Q: The target is a DUF4258 domain-containing protein, and the binder is a nanobody.

The target sequence is: MTSDKILEQVREAAAKRLLFLPHTIGQMSRGDRMMTTTEIETVVMTGELIESYPEDVRGQSCLILGFGENSRPIHVVCAPKDEYLAIITAYLPDPSKWSSNFRRRR

The starting nanobody is: EVQLVESGGGVVQPGGSLRLSCAASGFTISNYPMYWYRQAAGIERELIASIYLGDGTYYVDSVKGRFTISRDNSENTMYLQMNSLRAEDTGLYYCAKIKLSLNDGILDRRSSLYWGQGTLVTVSS

Where do they meet?

A: The site combines target helices, carrying A14, A15, T37, T38, E41, T42 and M45, with a strand running from R17 to F20. The nanobody's CDR1 and CDR2 loops face the helices, while CDR3 reaches both helices and strand. All structures and binding effects here are computed, not measured. Numbering is sequential along each chain, with no antibody scheme.

Q: The starting nanobody is our working design. What does L53→H + Y58→V + D104→Y do to it?

A: In CDR2, L53 rests against target T38, E39 and T42, and Y58 against target R11 and M45. D104 in CDR3 grazes target L19. The variant is expected to be a weaker binder. It has no reliable placement on the target, perhaps because two helix contacts are disturbed together.

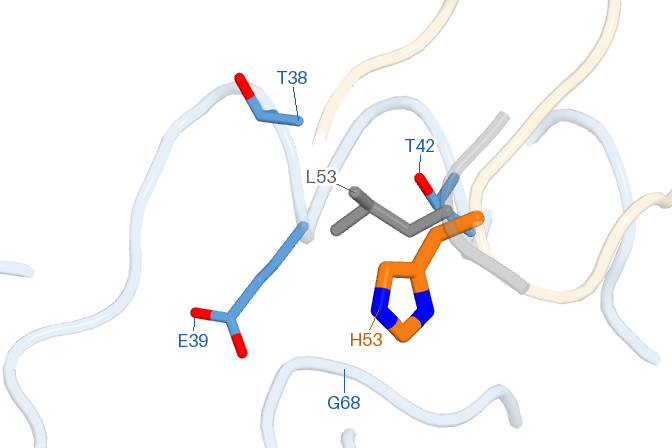
Binder L53→H beside target T38, E39 and T42, with the old side chain gray, the new one orange and target residues blue. Only one of the repeated predictions is pictured each time, with dashes for its possible hydrogen bonds; the text goes by what most predictions agree on, which may be fewer bonds.

Q: What about L53→Q + G105→V?

A: L53 lies on the target's T38 helix, and G105 in CDR3 forms a backbone hydrogen bond with target F20. A weaker binder is expected, and its pose is uncertain. Glutamine may cover the helix less well, or branched valine may strain the loop.

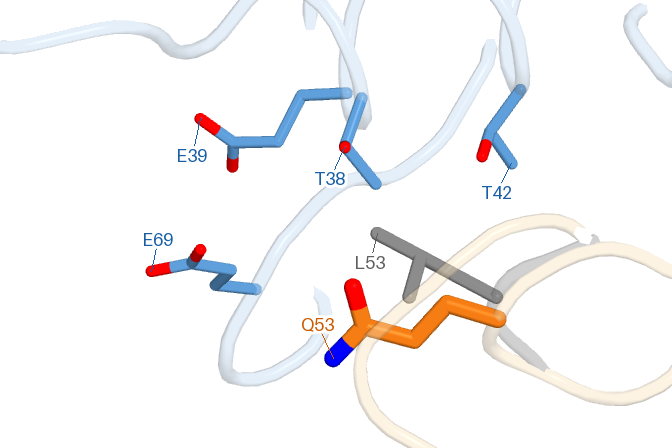
L53→Q overlaid on the earlier pose, near target T38, E39 and T42.

Q: And Y52→R + G105→Y?

A: Y52 in CDR2 spreads across target E41, T42, M45 and T46, while G105 pairs with target F20. This is expected to be a far weaker binder, with no dependable pose. Arginine plausibly cannot replace the ring's broad surface, though the change at 105 may contribute.

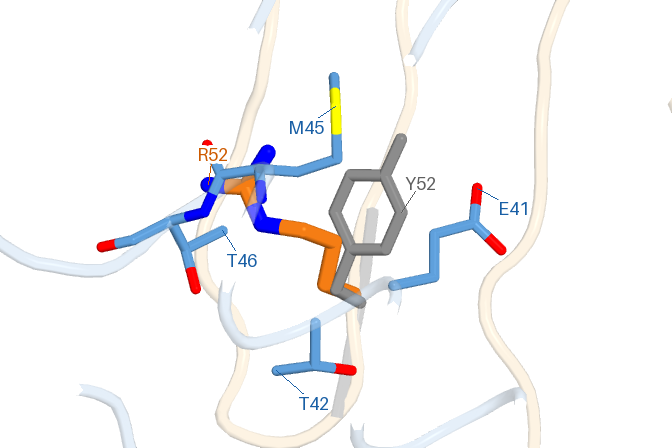
Y52→R overlaid on the earlier pose, with target E41, T42, M45 and T46.

Q: How does P33→D + D108→S fare?

A: P33 in CDR1 sits against target T38, and D108 in CDR3 forms a salt bridge with target R17. The pair is expected to give a much weaker binder. Its contacts cannot be assigned, but serine lacks the bridging charge, and aspartate may be unwelcome beside an acidic target helix.

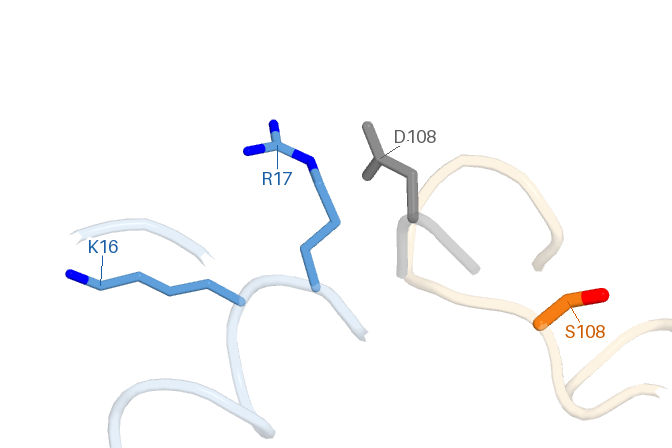
D108→S overlaid on the earlier pose, near target K16 and R17.

Q: What happens with I106→V + L107→I?

A: In CDR3, I106 leans on target R17, and L107 both contacts target L18 and hydrogen-bonds to its backbone. Binding is expected to be about the same, so the working design stays. V106 has no steady contact, I107 only brushes target R17 and L18, and binder R109 loses its hydrogen bond to target A15. The contacts do not explain why these losses cost so little.

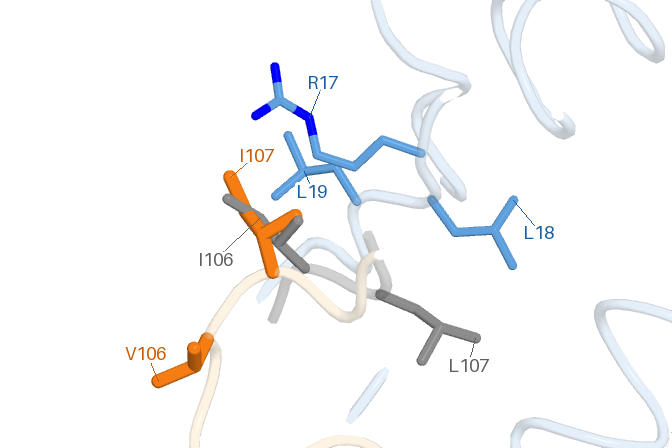
I106→V + L107→I beside target R17, L18 and L19, with the old binder overlaid on the new pose.

Q: What of Y35→F + G56→T + R109→K?

A: Y35 in CDR1 hydrogen-bonds to target E41, and G56 in CDR2 skims target T46. R109 in CDR3 forms a salt bridge with that same E41 and hydrogen-bonds to the backbone of target A14 and A15. The expectation is a far weaker binder, with no trustworthy pose. Phenylalanine lacks the hydroxyl and lysine lacks arginine's forked set of donors, so the network around E41 may unravel.

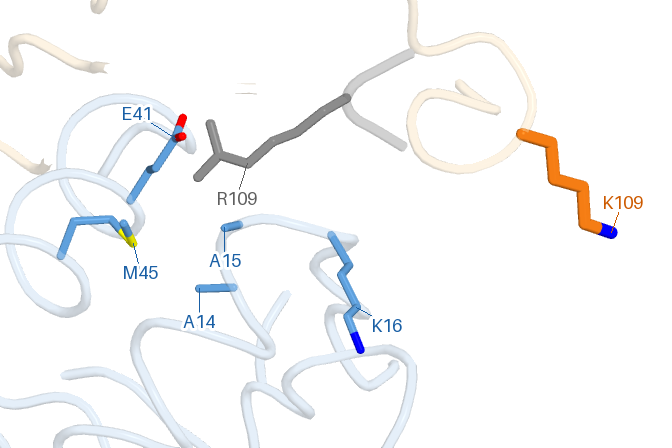
R109→K overlaid on the earlier pose, with target A14, A15 and E41.

Q: And L100→Q?

A: L100 in CDR3 makes only glancing contact with target T37 and T38. The variant is expected to be a stronger binder and becomes the working design. Q100 hydrogen-bonds to target T38, suggesting that an amide suits these polar threonines better than a loosely placed hydrocarbon.

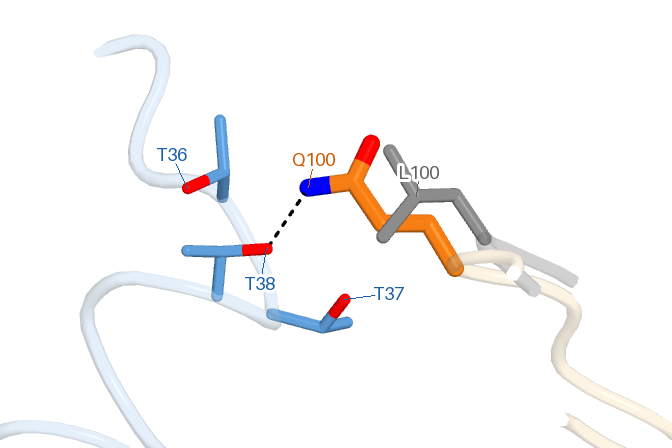
L100→Q beside target T36, T37 and T38.

Q: What does L102→F + G105→R do?

A: L102 in CDR3 nestles against target F20 and T37, and G105 bonds to the backbone of that F20. A far weaker binder is expected. No clear pose emerges, so crowding by either larger side chain is only a possible explanation.

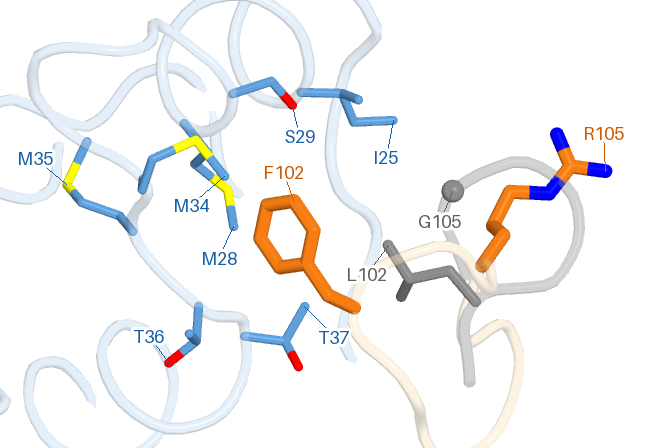
L102→F + G105→R overlaid on the earlier pose, near target I25, M28 and T37.

Q: How about Y58→I + I106→M?

A: Y58 covers target R11 and M45, while I106 now contacts target R17 and L19. This variant is expected to be a much weaker binder, and its placement is unresolved. As with valine earlier, a branched side chain at 58 may lack tyrosine's reach, though neither trial isolates that change.

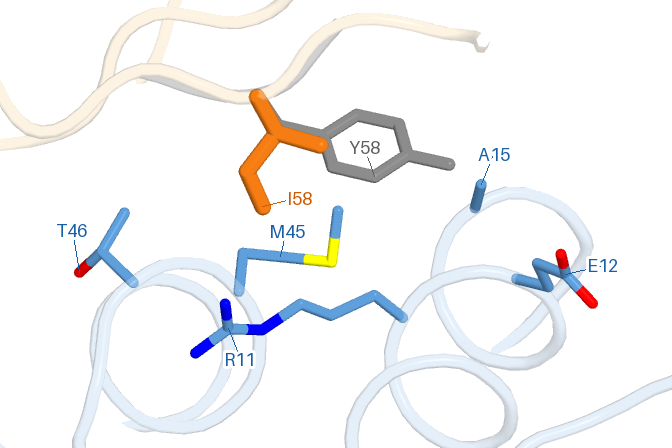
Y58→I overlaid on the earlier pose, with target R11, A15 and M45.

Q: And G105→M + I106→Y?

A: G105 pairs with target F20, and I106 lies over target R17 and L19. The result is expected to be a weaker binder. M105 keeps the backbone bond and reaches target P22, while Y106 retains target L19 but leaves R17. The bond therefore does not require glycine, and the cost may lie in loop strain or the lost R17 contact.

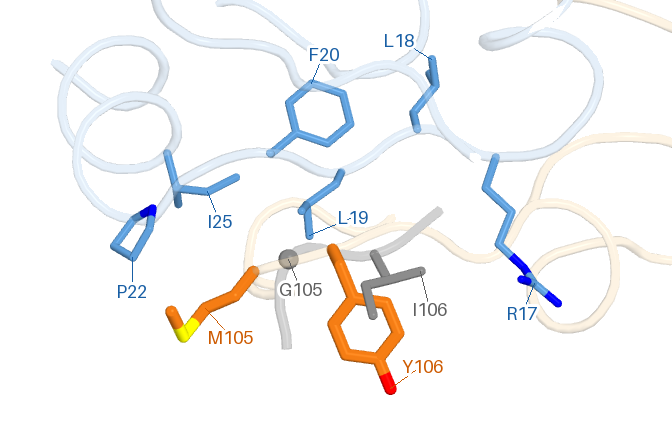
G105→M + I106→Y with target R17, L19, F20 and P22.

Q: What does Y35→E do?

A: Y35 offers its hydroxyl to target E41. With glutamate there, the nanobody is expected to be a far weaker binder. It cannot be placed reliably, probably because a hydrogen-bond donor gives way to a negative charge facing another.

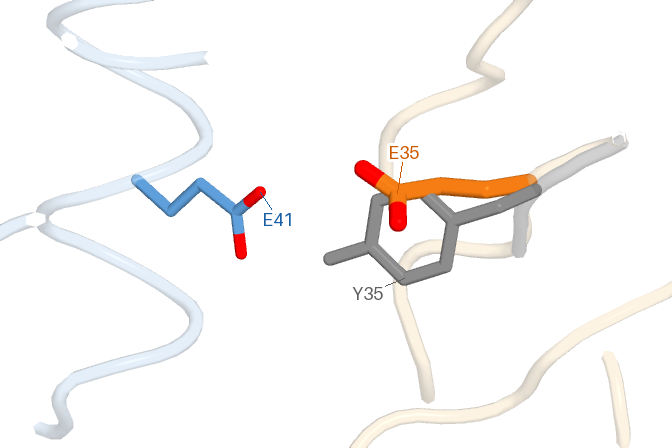
Y35→E overlaid on the earlier pose, opposite target E41.

Q: What about G56→L + K99→S + I106→V?

A: G56 lightly touches target T46, K99 in CDR3 has no lasting target contact, and I106 meets target R17 and L19. A much weaker binder is expected, without a convincing pose. Valine at 106 is tolerated alongside I107, so suspicion falls on bulk at 56 or a structural role for K99.

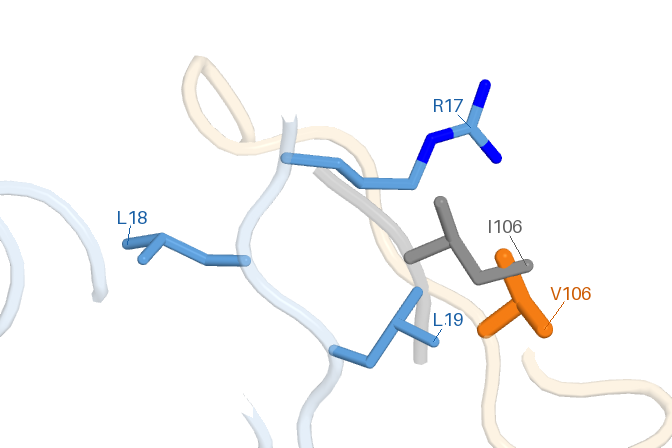
I106→V near target R17, L18 and L19.

Q: How does S111→N + L113→A turn out?

A: Neither CDR3 residue touches the target consistently. The variant is expected to be a far stronger binder, and both changes join the working design. The new residues make no steady contact either, and binder D108 now rests against target R17 without its salt bridge. These contacts do not explain the gain, though an effect on loop shape is possible.

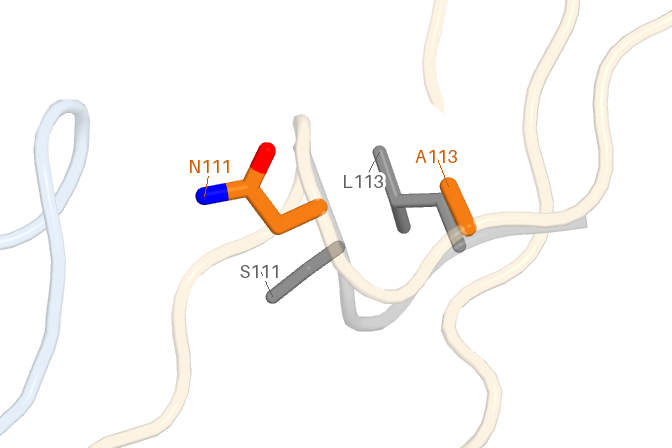
S111→N + L113→A, with no target residue close enough to draw.

Q: And I106→V by itself?

A: I106 lies against target R17 in this design. The variant is expected to be about as strong a binder, so isoleucine stays. V106 just skims target R17, L18 and L19, suggesting that the extra carbon contributes little.

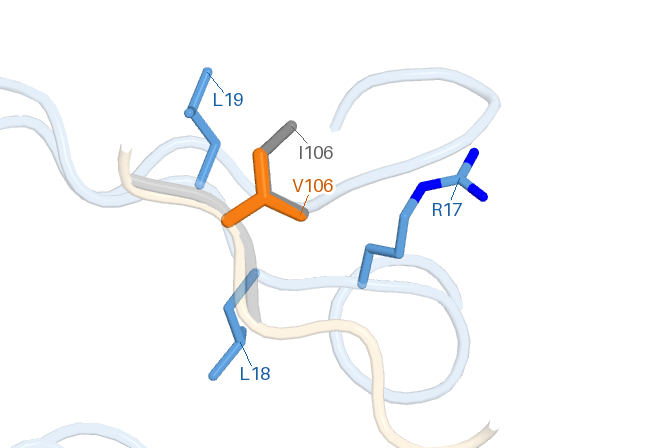
I106→V beside target R17, L18 and L19.

Q: What about Y32→N + I106→V + R110→L?

A: Y32 in CDR1 grazes target T38, I106 meets target R17, and R110 in CDR3 has no stable target partner. Together the changes are expected to make a stronger binder, and all are carried forward. V106 contacts target R17, while N32 and L110 hold no steady contact. Valine alone is neutral, which points toward the other changes or the combination, but the contacts offer no mechanism.

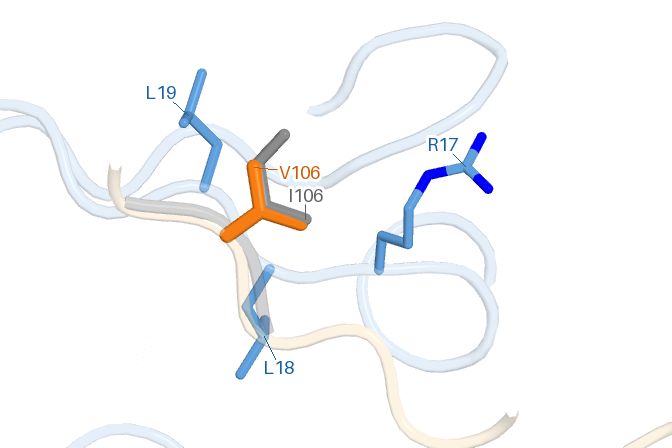
I106→V with target R17, L18 and L19.

Q: What does Q100→P do?

A: Q100 now hydrogen-bonds to target T37. Proline is expected to give a weaker binder. P100 makes no persistent contact, although binder Y52 gains a hydrogen bond to target E41. Like leucine, proline lacks a polar side chain for the threonines, which probably accounts for the loss.

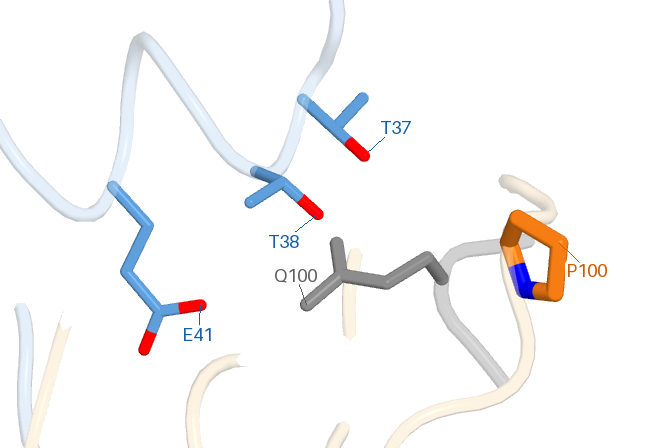
Q100→P near target T37, T38 and E41.

Q: And G56→H + Y58→L + R109→Y?

A: G56 brushes target T46, Y58 covers target R11, A15 and M45, and R109 links target E41 with the backbone of A14 and A15. This is expected to be a far weaker binder, with an uncertain pose. Losing arginine's charge or the ring at 58 could be responsible, as could bulk at 56.

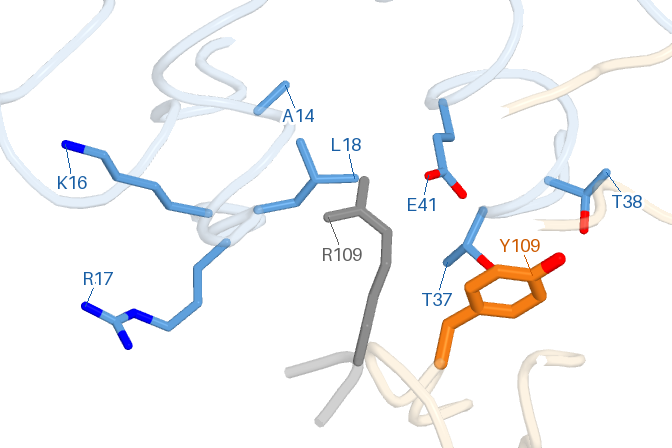
R109→Y overlaid on the earlier pose, near target A14, L18 and E41.

Q: What of G105→T + R109→Y?

A: G105 bonds to target F20, and R109 to target A14, A15 and E41. The expected result is a much weaker binder that cannot be positioned with confidence. Tyrosine probably cannot reproduce arginine's network, although threonine may also distort the loop.

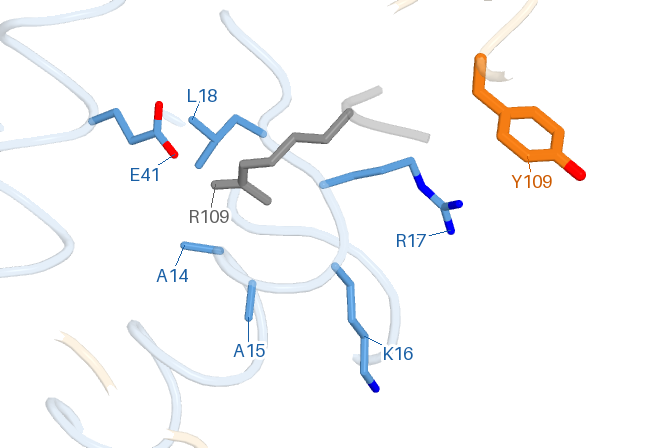
R109→Y overlaid on the earlier pose, with target A14, A15 and E41.

Q: Which design comes out best overall?

A: The one carrying Y32→N + L100→Q + I106→V + R110→L + S111→N + L113→A. It is expected to be a far stronger binder than the start, and its interface is confidently modelled, although binder D61 sits near the like-charged target E12.

Its sequence is: EVQLVESGGGVVQPGGSLRLSCAASGFTISNNPMYWYRQAAGIERELIASIYLGDGTYYVDSVKGRFTISRDNSENTMYLQMNSLRAEDTGLYYCAKIKQSLNDGVLDRLNSAYWGQGTLVTVSS

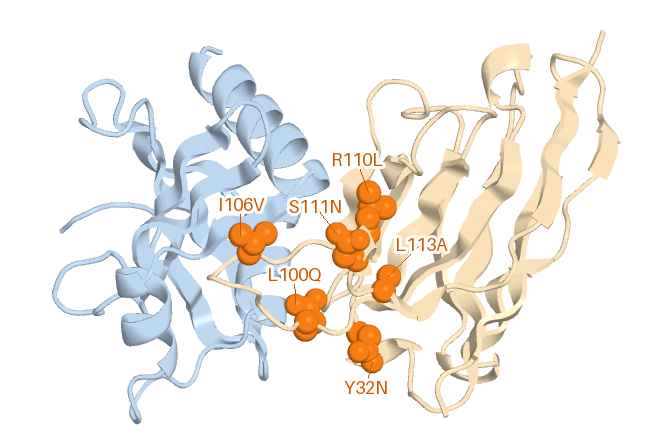
The whole final complex, target pale blue and binder pale orange, with side chains that differ from the start as orange spheres.

Q: So what does this target want from a binder?

A: The predictions favor hydrogen-bond donors around target E41, supplied by binder Y35 and R109, and an amide at binder position 100 for target T37 or T38. They favor keeping the aromatic Y52 and Y58 and the nonpolar P33, L47 and L53 against the target helices, with L102 against target F20, I25 and T37. Along the target strand, they favor backbone pairing through binder G105 and L107, with isoleucine or valine between them. The changes at binder positions 32, 110, 111 and 113 are favored in their tested groups, despite making no steady contact.

The clearest thing to avoid is a negative charge facing target E41. The predictions also disfavor every variant that replaces binder Y52, Y58 or R109, or enlarges G56 or G105, though those changes always come with others, so their separate costs remain uncertain.